# An antibody Fv against a Nostocales FeoA protein

The surface covered by this antibody Fv lay across the strands and C-terminal tail of a FeoA family protein from Nostocales, mixing exposed isoleucines and glycines with a few charges. Every structure here was computed, and every effect rests on a prediction of interface quality, not a measurement.

Target: MFTPFSFTGCSLELLKPGEKGIIISCKTQDESIRKKLISMGITTGNSIILEQQFPSLIVKFNNISMTIDRQTARAIYVRVVDG

Starting Fv: VH: QVQLQQSGADLVRPGASVKLSCTASGFTVTSLYIHWVKQRPEQGLEWIGRINLKNGDTKYAPKFQDKATLTADTSSNTAYLQLSSLTSEDTAVYYCGRFFDDGSWGQGTTLTVSS VL: DIVMTQSQKLMSTSVGDRVSITCKASQIIIFFVAWYQQKPGQSPKPLIYLASKRHTGVPDRFTGSGSGTDFTLTINNVQSDDLADYFCLQEFESPRTFGAGTKLELK

Predicted complex (target, then binder):
Amino acid sequence: MFTPFSFTGCSLELLKPGEKGIIISCKTQDESIRKKLISMGITTGNSIILEQQFPSLIVKFNNISMTIDRQTARAIYVRVVDG
Amino acid sequence: QVQLQQSGADLVRPGASVKLSCTASGFTVTSLYIHWVKQRPEQGLEWIGRINLKNGDTKYAPKFQDKATLTADTSSNTAYLQLSSLTSEDTAVYYCGRFFDDGSWGQGTTLTVSS
Amino acid sequence: DIVMTQSQKLMSTSVGDRVSITCKASQIIIFFVAWYQQKPGQSPKPLIYLASKRHTGVPDRFTGSGSGTDFTLTINNVQSDDLADYFCLQEFESPRTFGAGTKLELK
């Protein structure tokens, strides 16, 4: 049950379908990923829902469903909300 | 917008049980959680627990684990709070509500436990 | 349990003033704080979520700020309609916990 990590958050890529997360940080050194995050309007405090894991990641952000590549999703850290 | 309608005021005797209801309308598929909160003038607001209306999953504050039972009727979008073994400490206004970016609360149900 | 402390229970103000109501968490909760307004006989009304985001319909004279453990609700240009109790709520973990409230009244 207990893990060595604090429960502050996890990568968006690791959410289960239907889970809602609040974005707590974005971490990347990749310029193309950073530009994509900016263009999507991904900022801390915004909510994001993982809608589909397979065959591709589909998220709902600002009430718009969109496909997101896994590298971009790995850069987004969320806290999963428990209602 | 989600609207929450709660059952009416109730007057009950110590030792009894009561079941309060909270019906959601203005339906949305993005959030299915209903939270319950107790309010007393001297003790302020206390979170009782929450329930997922779709699958019935519950979580309780430890203080209320032996007092409260949360259930749901998915077909009517109704959450229930059952309070058992009532004492004068259970006299309060009880709210159902939604948190984060929704923030909607019901109008409250006044429960009076009196001999 | 995370304790949310509102150190001022009562604040006196005048219409047009700027008032700051504070809330301190007993541990780091990032920005997982909400603020509510409650008038006698009414249910709480949402003002702010996630420390700084206003709920729909909330006037922009209400602003939330802070992160970590220290949070502030600021009311600019106080109106008579703003006289109420104000509560913070942590939304970081279960059980959710509320501050004891700050009552705002006119001088």
């Amino acid at each position: 049950m207990f893990t060595p990590f604090s429960f502050t958050g996890c990568s968006l890529e690791l959410l289960k379908p239907g889970e809602k997360g609040i974005i707590i940080s974005c971490k990347t050194q990749d310029e193309s990923i950073r530009k994509k995050l900016i263009s999507m309007g991904i900022t801390t405090g915004n909510s994001i829902i993982l809608e589909q894991q397979f065959p591709s990641l589909i998220v709902k952000f600002n009430n718009i469903s969109m496909t997101i590549d896994r590298q971009t999703a790995r850069a987004i850290y969320v806290r999963v909300v428990d209602g | 917008q989600v609207q929450l309608q709660q059952s009416g005021a109730d007057l009950v005797r110590p030792g009894a049980s009561v079941k309060l209801s909270c019906t959601a309308s203005g339906f949305t598929v993005t959030s299915l959680y209903i939270h319950w909160v107790k309010q007393r003038p001297e003790q302020g607001l206390e979170w009782i627990g929450r329930i997922n209306l779709k699958n019935g999953d519950t979580k309780y504050a430890p203080k209320f684990q032996d007092k409260a039972t949360l259930t749901a009727d998915t077909s009517s979008n109704t959450a229930y709070l059952q309070l058992s073994s009532l004492t004068s400490e259970d006299t309060a206004v009880y709210y159902c509500g939604r948190f984060f970016d929704d923030g909607s609360w019901g109008q409250g149900t006044t429960l009076t436990v009196s001999s | 349990d995370i304790v949310m402390t509102q150190s001022q229970k009562l604040m006196s103000t005048s219409v047009g003033d700027r008032v700051s109501i504070t809330c301190k968490a007993s541990q780091i909760i990032i920005f997982f704080v909400a603020w509510y307004q409650q008038k006698p006989g009414q249910s709480p009304k949402p003002l702010i979520y996630l420390a700084s985001k206003r709920h729909t319909g909330v006037p922009d004279r209400f602003t939330g700020s802070g992160s970590g453990t220290d949070f502030t609700l600021t009311i600019n240009n106080v109106q008579s309609d703003d006289l109420a109790d104000y509560f913070c709520l942590q939304e970081f973990e279960s059980p959710r916990t509320f501050g004891a409230g700050t009552k705002l009244e006119l001088k």

Numbering is sequential along each chain. Binder residues are marked heavy or light; unmarked residues are the target's. Each variant was built on and compared with the reference, the best design so far.

## Heavy T30V and Y33H, light F32L and F92K

Heavy T30 had no steady contact, while heavy Y33 lay against D82 and G83. Light F32 touched I22, I24 and R79; light F92 held R79 through packing and a backbone hydrogen bond. The predicted effect was strongly negative. No reliable pose emerged, perhaps because three contacting aromatics changed at once.

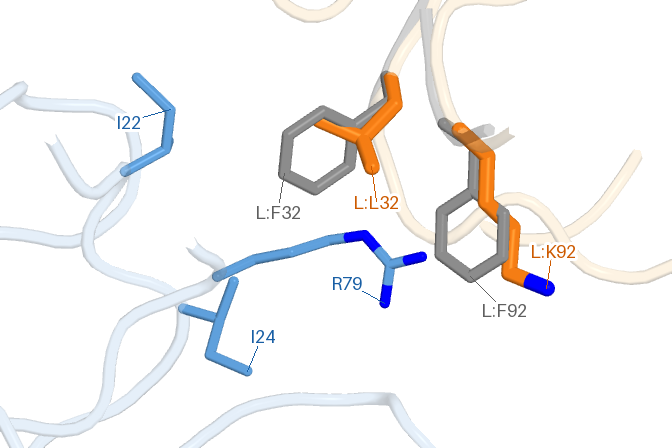
Light F32L and F92K, laid onto the earlier pose near I22, I24 and R79, with old side chains gray, new ones orange and target residues blue. Throughout, dashed lines are the polar contacts of just the one model drawn; the discussion ignores those that don't recur across predictions.

## Heavy D101F

Heavy D101 formed a salt bridge with K20. Replacing it had a neutral predicted effect. The phenylalanine packed against I22 and S47, which may have offset the lost charge pair.

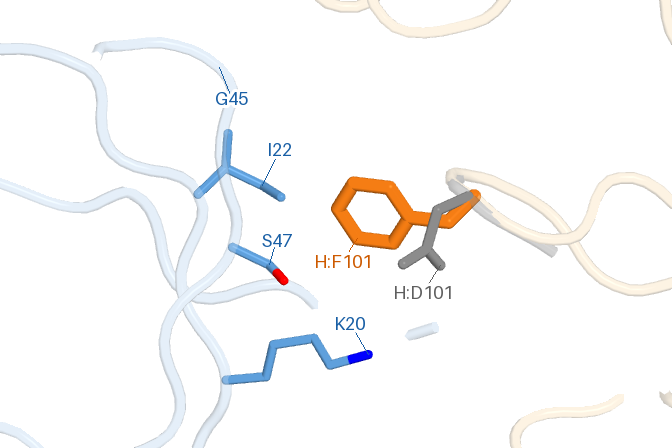
Heavy D101F beside K20, I22 and S47.

## Heavy S31N, N52R and D101E, light K53R

Heavy S31 and N52 lacked steady contacts, heavy D101 paired with K20, and light K53 rested on G45. The predicted effect was positive, and this variant became the reference.

Heavy N31 hydrogen-bonded to the G18 backbone, heavy R52 grazed G18, and heavy E101 kept the salt bridge. Light R53 stayed on G45 and added a hydrogen bond to N46. The new polar contacts plausibly outweighed the loss of heavy K59's bridge to D82, though no single edit could be credited.

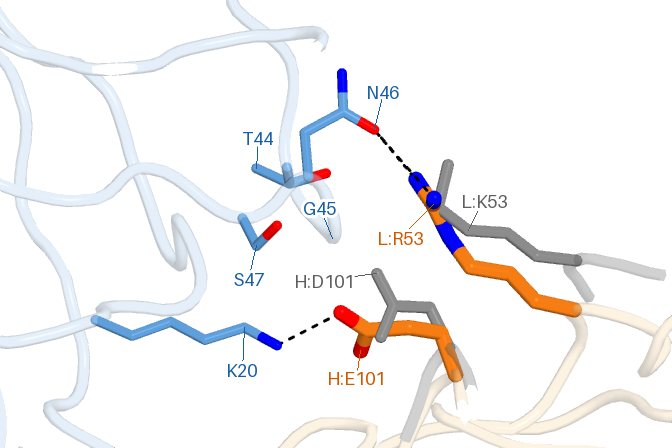
Light K53R and heavy D101E with K20, G45, N46 and S47.

## Heavy N31F and Y33L

Heavy N31 bonded to the G18 backbone, and heavy Y33 covered D82 and G83. Together the edits had a negative predicted effect. Heavy F31 touched G18, I49 and E51, and heavy L33 still reached the tail, but light I30 left I24. Greasier side chains may have suited these largely polar surroundings less well.

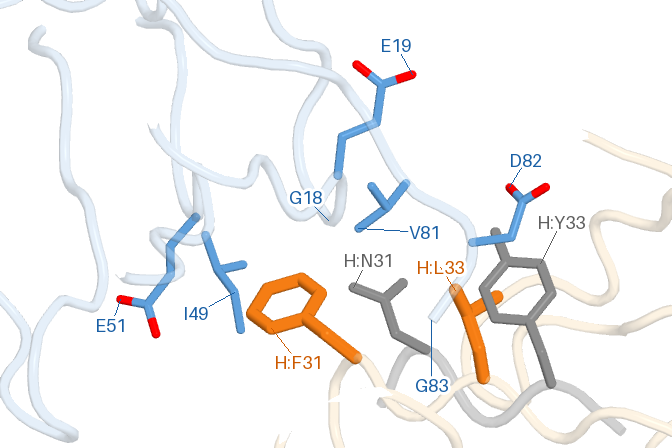
Heavy N31F and Y33L near G18, I49, E51, D82 and G83.

## Light E93D

Light E93 only brushed R79. The predicted effect of shortening it was neutral. Aspartate brushed R79 too, suggesting a peripheral position.

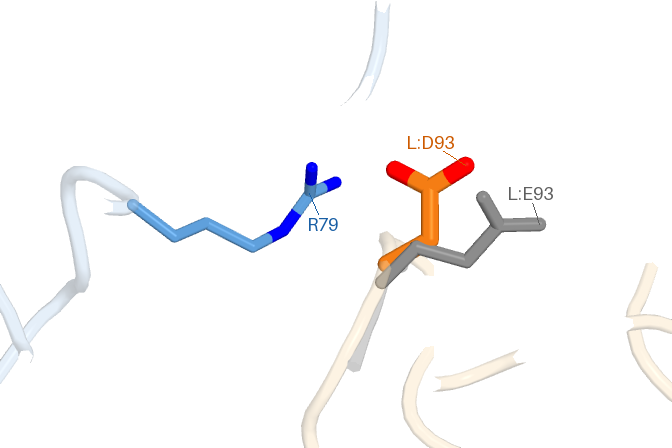
Light E93D beside R79.

## Heavy N31Y and R52A, light L50K and E93W

Heavy N31 bonded to G18 and heavy R52 grazed it; light L50 touched I22, and light E93 brushed R79. This set had a large negative predicted effect.

The pose shifted. Heavy Y31 lay on G18 and E19, heavy A52 had no steady partner, light K50 kept I22 and bonded to the G45 backbone, and light W93 skimmed F7. Light I30 and F31 both lost I24, a loss of hydrophobic cover that the new contacts probably could not repay.

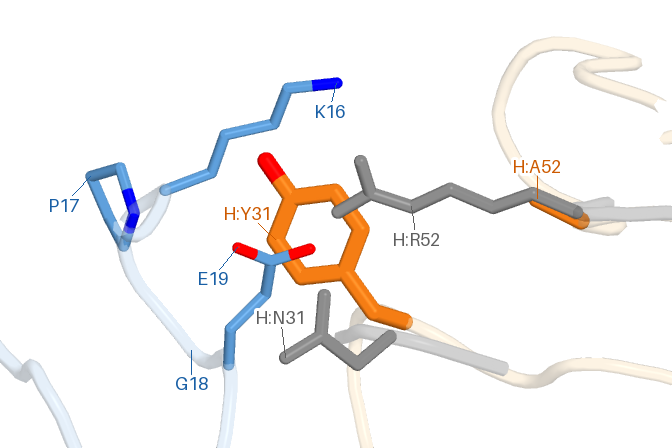
Heavy N31Y and R52A near G18 and E19, with the old binder laid onto the new pose.

## Light F32N

Light F32 spanned I22, I24 and R79. Changing this residue alone gave a strongly negative predicted effect. The complex could no longer be modelled with confidence. A small polar amide presumably could not replace a ring covering two branched hydrocarbon side chains.

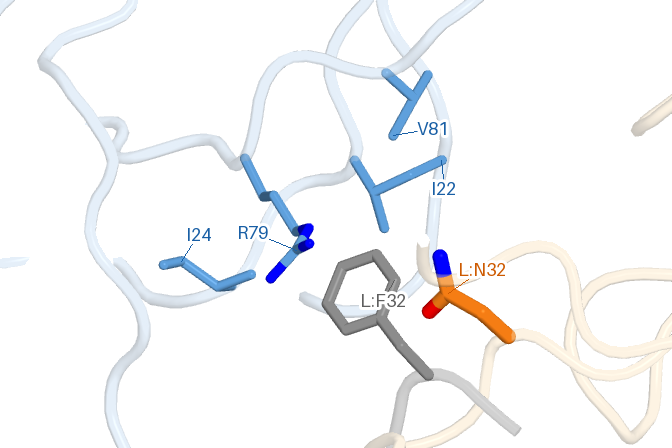
Light F32N with I22, I24 and R79.

## Heavy Y33F and E101Y

Heavy Y33 sat on D82 and G83, and heavy E101 paired with K20. Here the predicted effect was negative. Heavy F33 kept its packing and heavy Y101 hydrogen-bonded to K20, but heavy D57 came close to the like-charged D82. That repulsion may have contributed; the lost salt bridge alone was an unconvincing explanation, since heavy D101F had been tolerated.

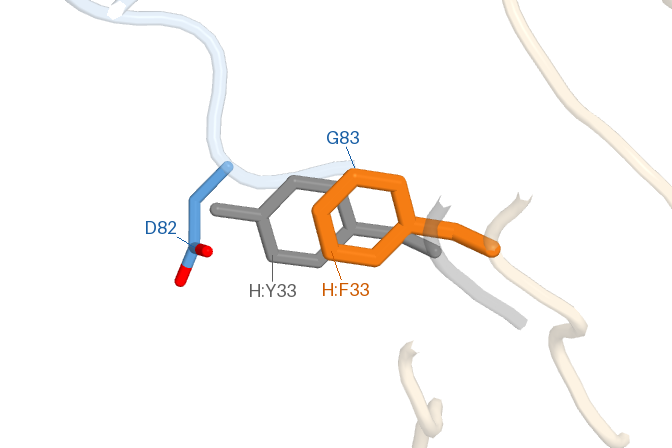
Heavy Y33F against D82 and G83.

## Heavy K54R and light R96K

Heavy K54 had no steady partner, while light R96 by now formed a salt bridge with D82. The pair's predicted effect was positive, making this the reference. Heavy R54 remained out of contact, light K96 kept the bridge, and light L50 gained packing on G45. Such small differences did not clearly explain the gain.

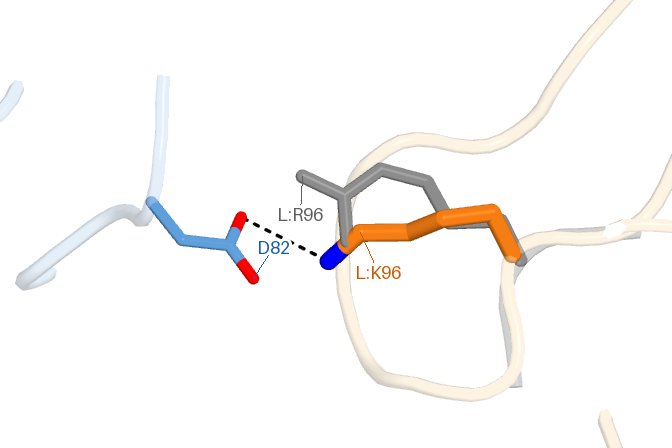
Light R96K beside D82.

## Heavy V29F

Heavy V29 made no steady target contact. The predicted effect was negative, and large. Phenylalanine made none either, and D82 even gained partners in heavy K59 and light S94. Contacts did not explain this; the ring may have disturbed the packing of its own loop.

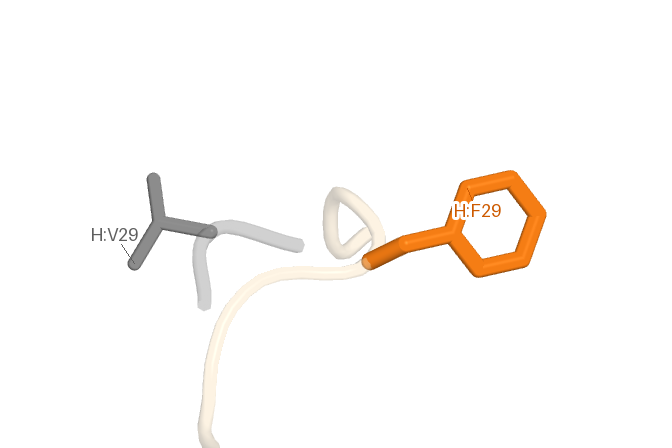
Heavy V29F, with the old binder laid onto the new pose and no target residue close enough to draw.

## Heavy F99L and light E93D

Heavy F99 had no steady contact, and light E93 skimmed R79. The predicted effect proved neutral. Heavy L99 just reached G83 and light D93 still skimmed R79, while light R53 lost a bond to the G45 backbone. Both edited sites seemed marginal to the interface.

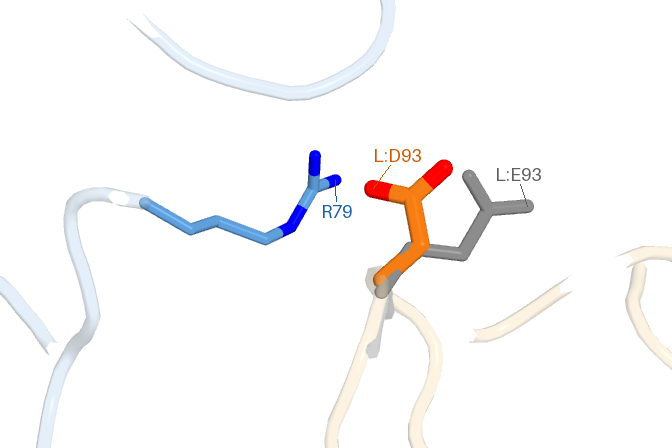
Light E93D next to R79.

## Light H55Y

Light H55 had no steady hold on the target. Its replacement gave a negative predicted effect. Tyrosine also stayed out of contact, but heavy N31 lost G18 and the contacts around D82 rearranged. Any cause was probably indirect.

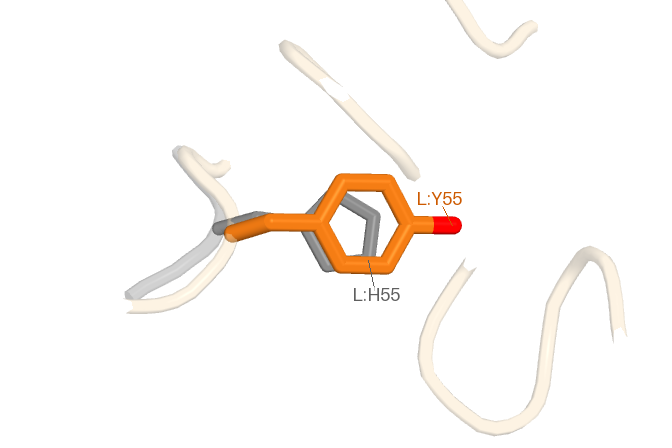
Light H55Y, with no target residue close enough to draw.

## Light F31L and F32V

Both phenylalanines covered I22 and I24, with light F31 also reaching G45 and light F32 reaching R79. The predicted effect was sharply negative. No dependable pose remained, suggesting that hydrophobicity was not enough without the rings' size and shape.

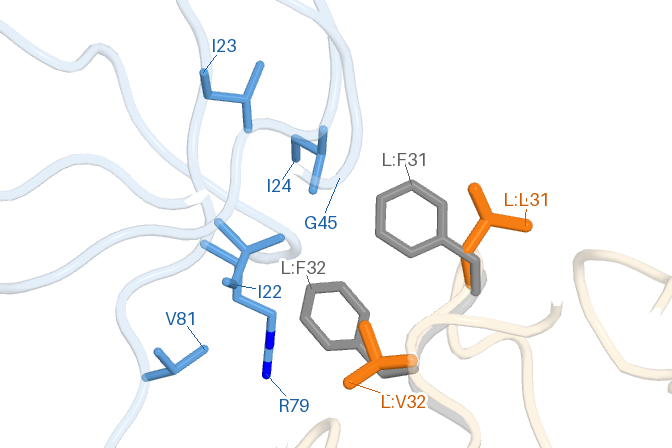
Light F31L and F32V, laid onto the earlier pose near I22, I24, G45 and R79.

## Heavy H35K and E101W

Heavy H35 bonded to the D82 backbone, and heavy E101 paired with K20. A large negative predicted effect followed.

Heavy K35 scarcely reached D82. Heavy W101 packed against I22, V81 and G83 and bonded to the D82 backbone, while heavy F100 lost V81 and G83 and light K96 lost its salt bridge. The indole may have displaced better-placed neighbours, though the lysine could have shared the blame.

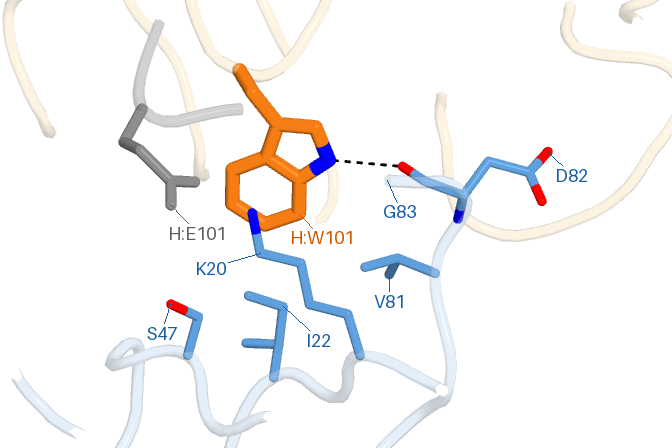
Heavy E101W among K20, I22, V81, D82 and G83.

## Heavy G103A

Heavy G103, in CDR-H3, had no steady contact. Adding a methyl group had a positive predicted effect, and the edit was carried into the reference. Alanine made no steady contact itself, but heavy H35 and F100 gained packing on D82. Being less flexible than glycine, it may have steadied the loop against the tail.

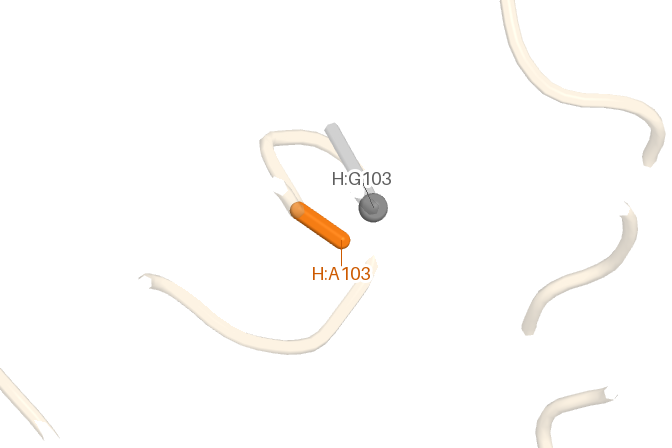
Heavy G103A, with no target residue close enough to draw.

## Light F92W

Light F92 lay against R79 and hydrogen-bonded to it through the backbone. The predicted effect was neutral. Tryptophan kept both interactions, so either ring apparently gave the arginine an adequate face.

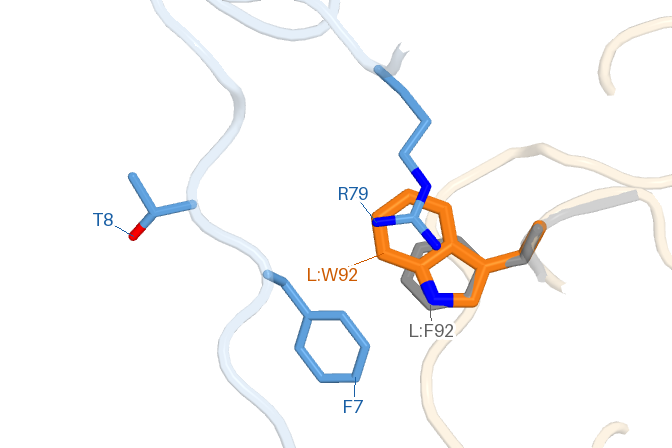
Light F92W near F7, T8 and R79.

## Heavy Y33D and F99D, light L50T and E93G

Heavy Y33 covered D82 and G83, heavy F99 now grazed G83, light L50 touched I22 and G45, and light E93 brushed R79. The combined predicted effect was negative.

In a shifted pose, heavy D33 only skimmed V81, heavy D99 paired with K20, light T50 bonded to the G45 backbone but left I22, and light G93 had no steady contact. Heavy H35 lost D82. Trading a ring for an acid near the acidic tail was one plausible cost.

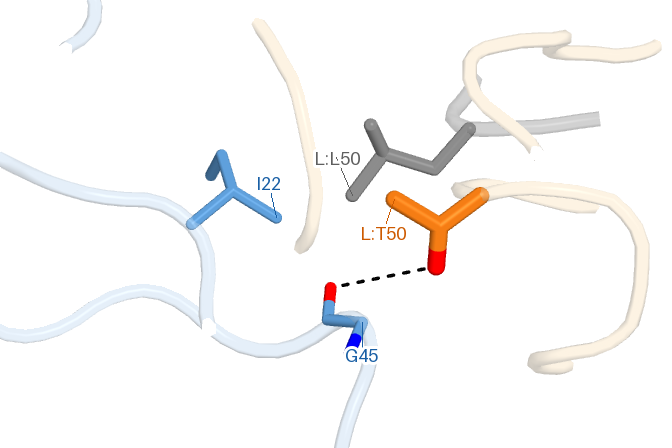
Light L50T beside I22 and G45.

## Heavy Y33W and light F32Y

Heavy Y33 rested on D82 and G83, and light F32 on I22, I24 and R79. The predicted effect was strongly negative. Heavy W33 kept its partners, although heavy H35 and F100 lost D82. Light Y32 retained only R79, so its hydroxyl may have been unwelcome at the isoleucines; the two edits were not separated.

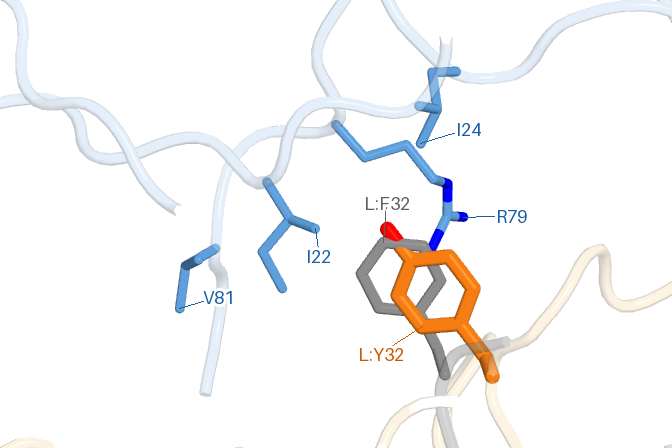
Light F32Y with I22, I24 and R79.

## The best design

The heavy G103A variant was best overall, with a confidently modelled interface and a large positive predicted effect relative to the start. It carried heavy S31N, N52R, K54R, D101E and G103A, and light K53R and R96K.

Final Fv: VH: QVQLQQSGADLVRPGASVKLSCTASGFTVTNLYIHWVKQRPEQGLEWIGRIRLRNGDTKYAPKFQDKATLTADTSSNTAYLQLSSLTSEDTAVYYCGRFFEDASWGQGTTLTVSS VL: DIVMTQSQKLMSTSVGDRVSITCKASQIIIFFVAWYQQKPGQSPKPLIYLASRRHTGVPDRFTGSGSGTDFTLTINNVQSDDLADYFCLQEFESPKTFGAGTKLELK

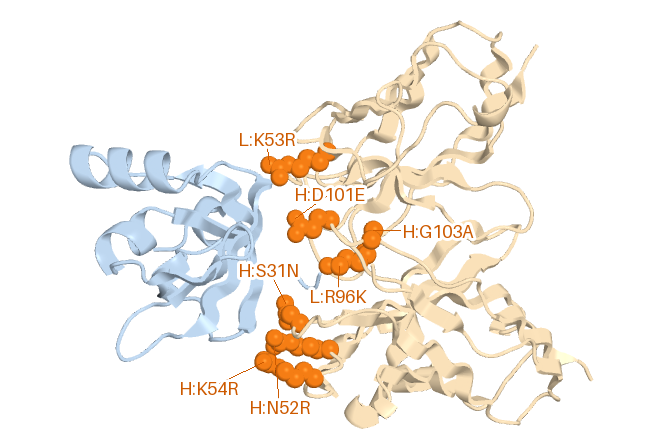
The whole final complex, target pale blue and binder pale orange, with side chains that differ from the start as orange spheres.

## What this target wants

The predictions favored hydrophobic cover over I22 and I24, supplied by light I30, F31, F32 and L50. Phenylalanine at light 32 had the clearest support, since every variant replacing it fared far worse. R79 accepted either phenylalanine or tryptophan at light 92.

At the tail, the favored arrangement put heavy Y33, H35 and F100 against V81 to G83, with heavy R50 and light K96 countering the charge of D82. Around the rim it used hydrogen-bonding side chains: heavy R52 at G18, light R53 at T44 to N46, and heavy E101 at K20 and S47, although a salt bridge to K20 appeared dispensable.

The predictions argued against uncovering the isoleucines, crowding the tail, or putting aromatics at heavy 29, heavy 31 or light 55. Outside the contact surface, they favored alanine over glycine at heavy 103, a reminder that residues shaping a loop can matter without touching the target.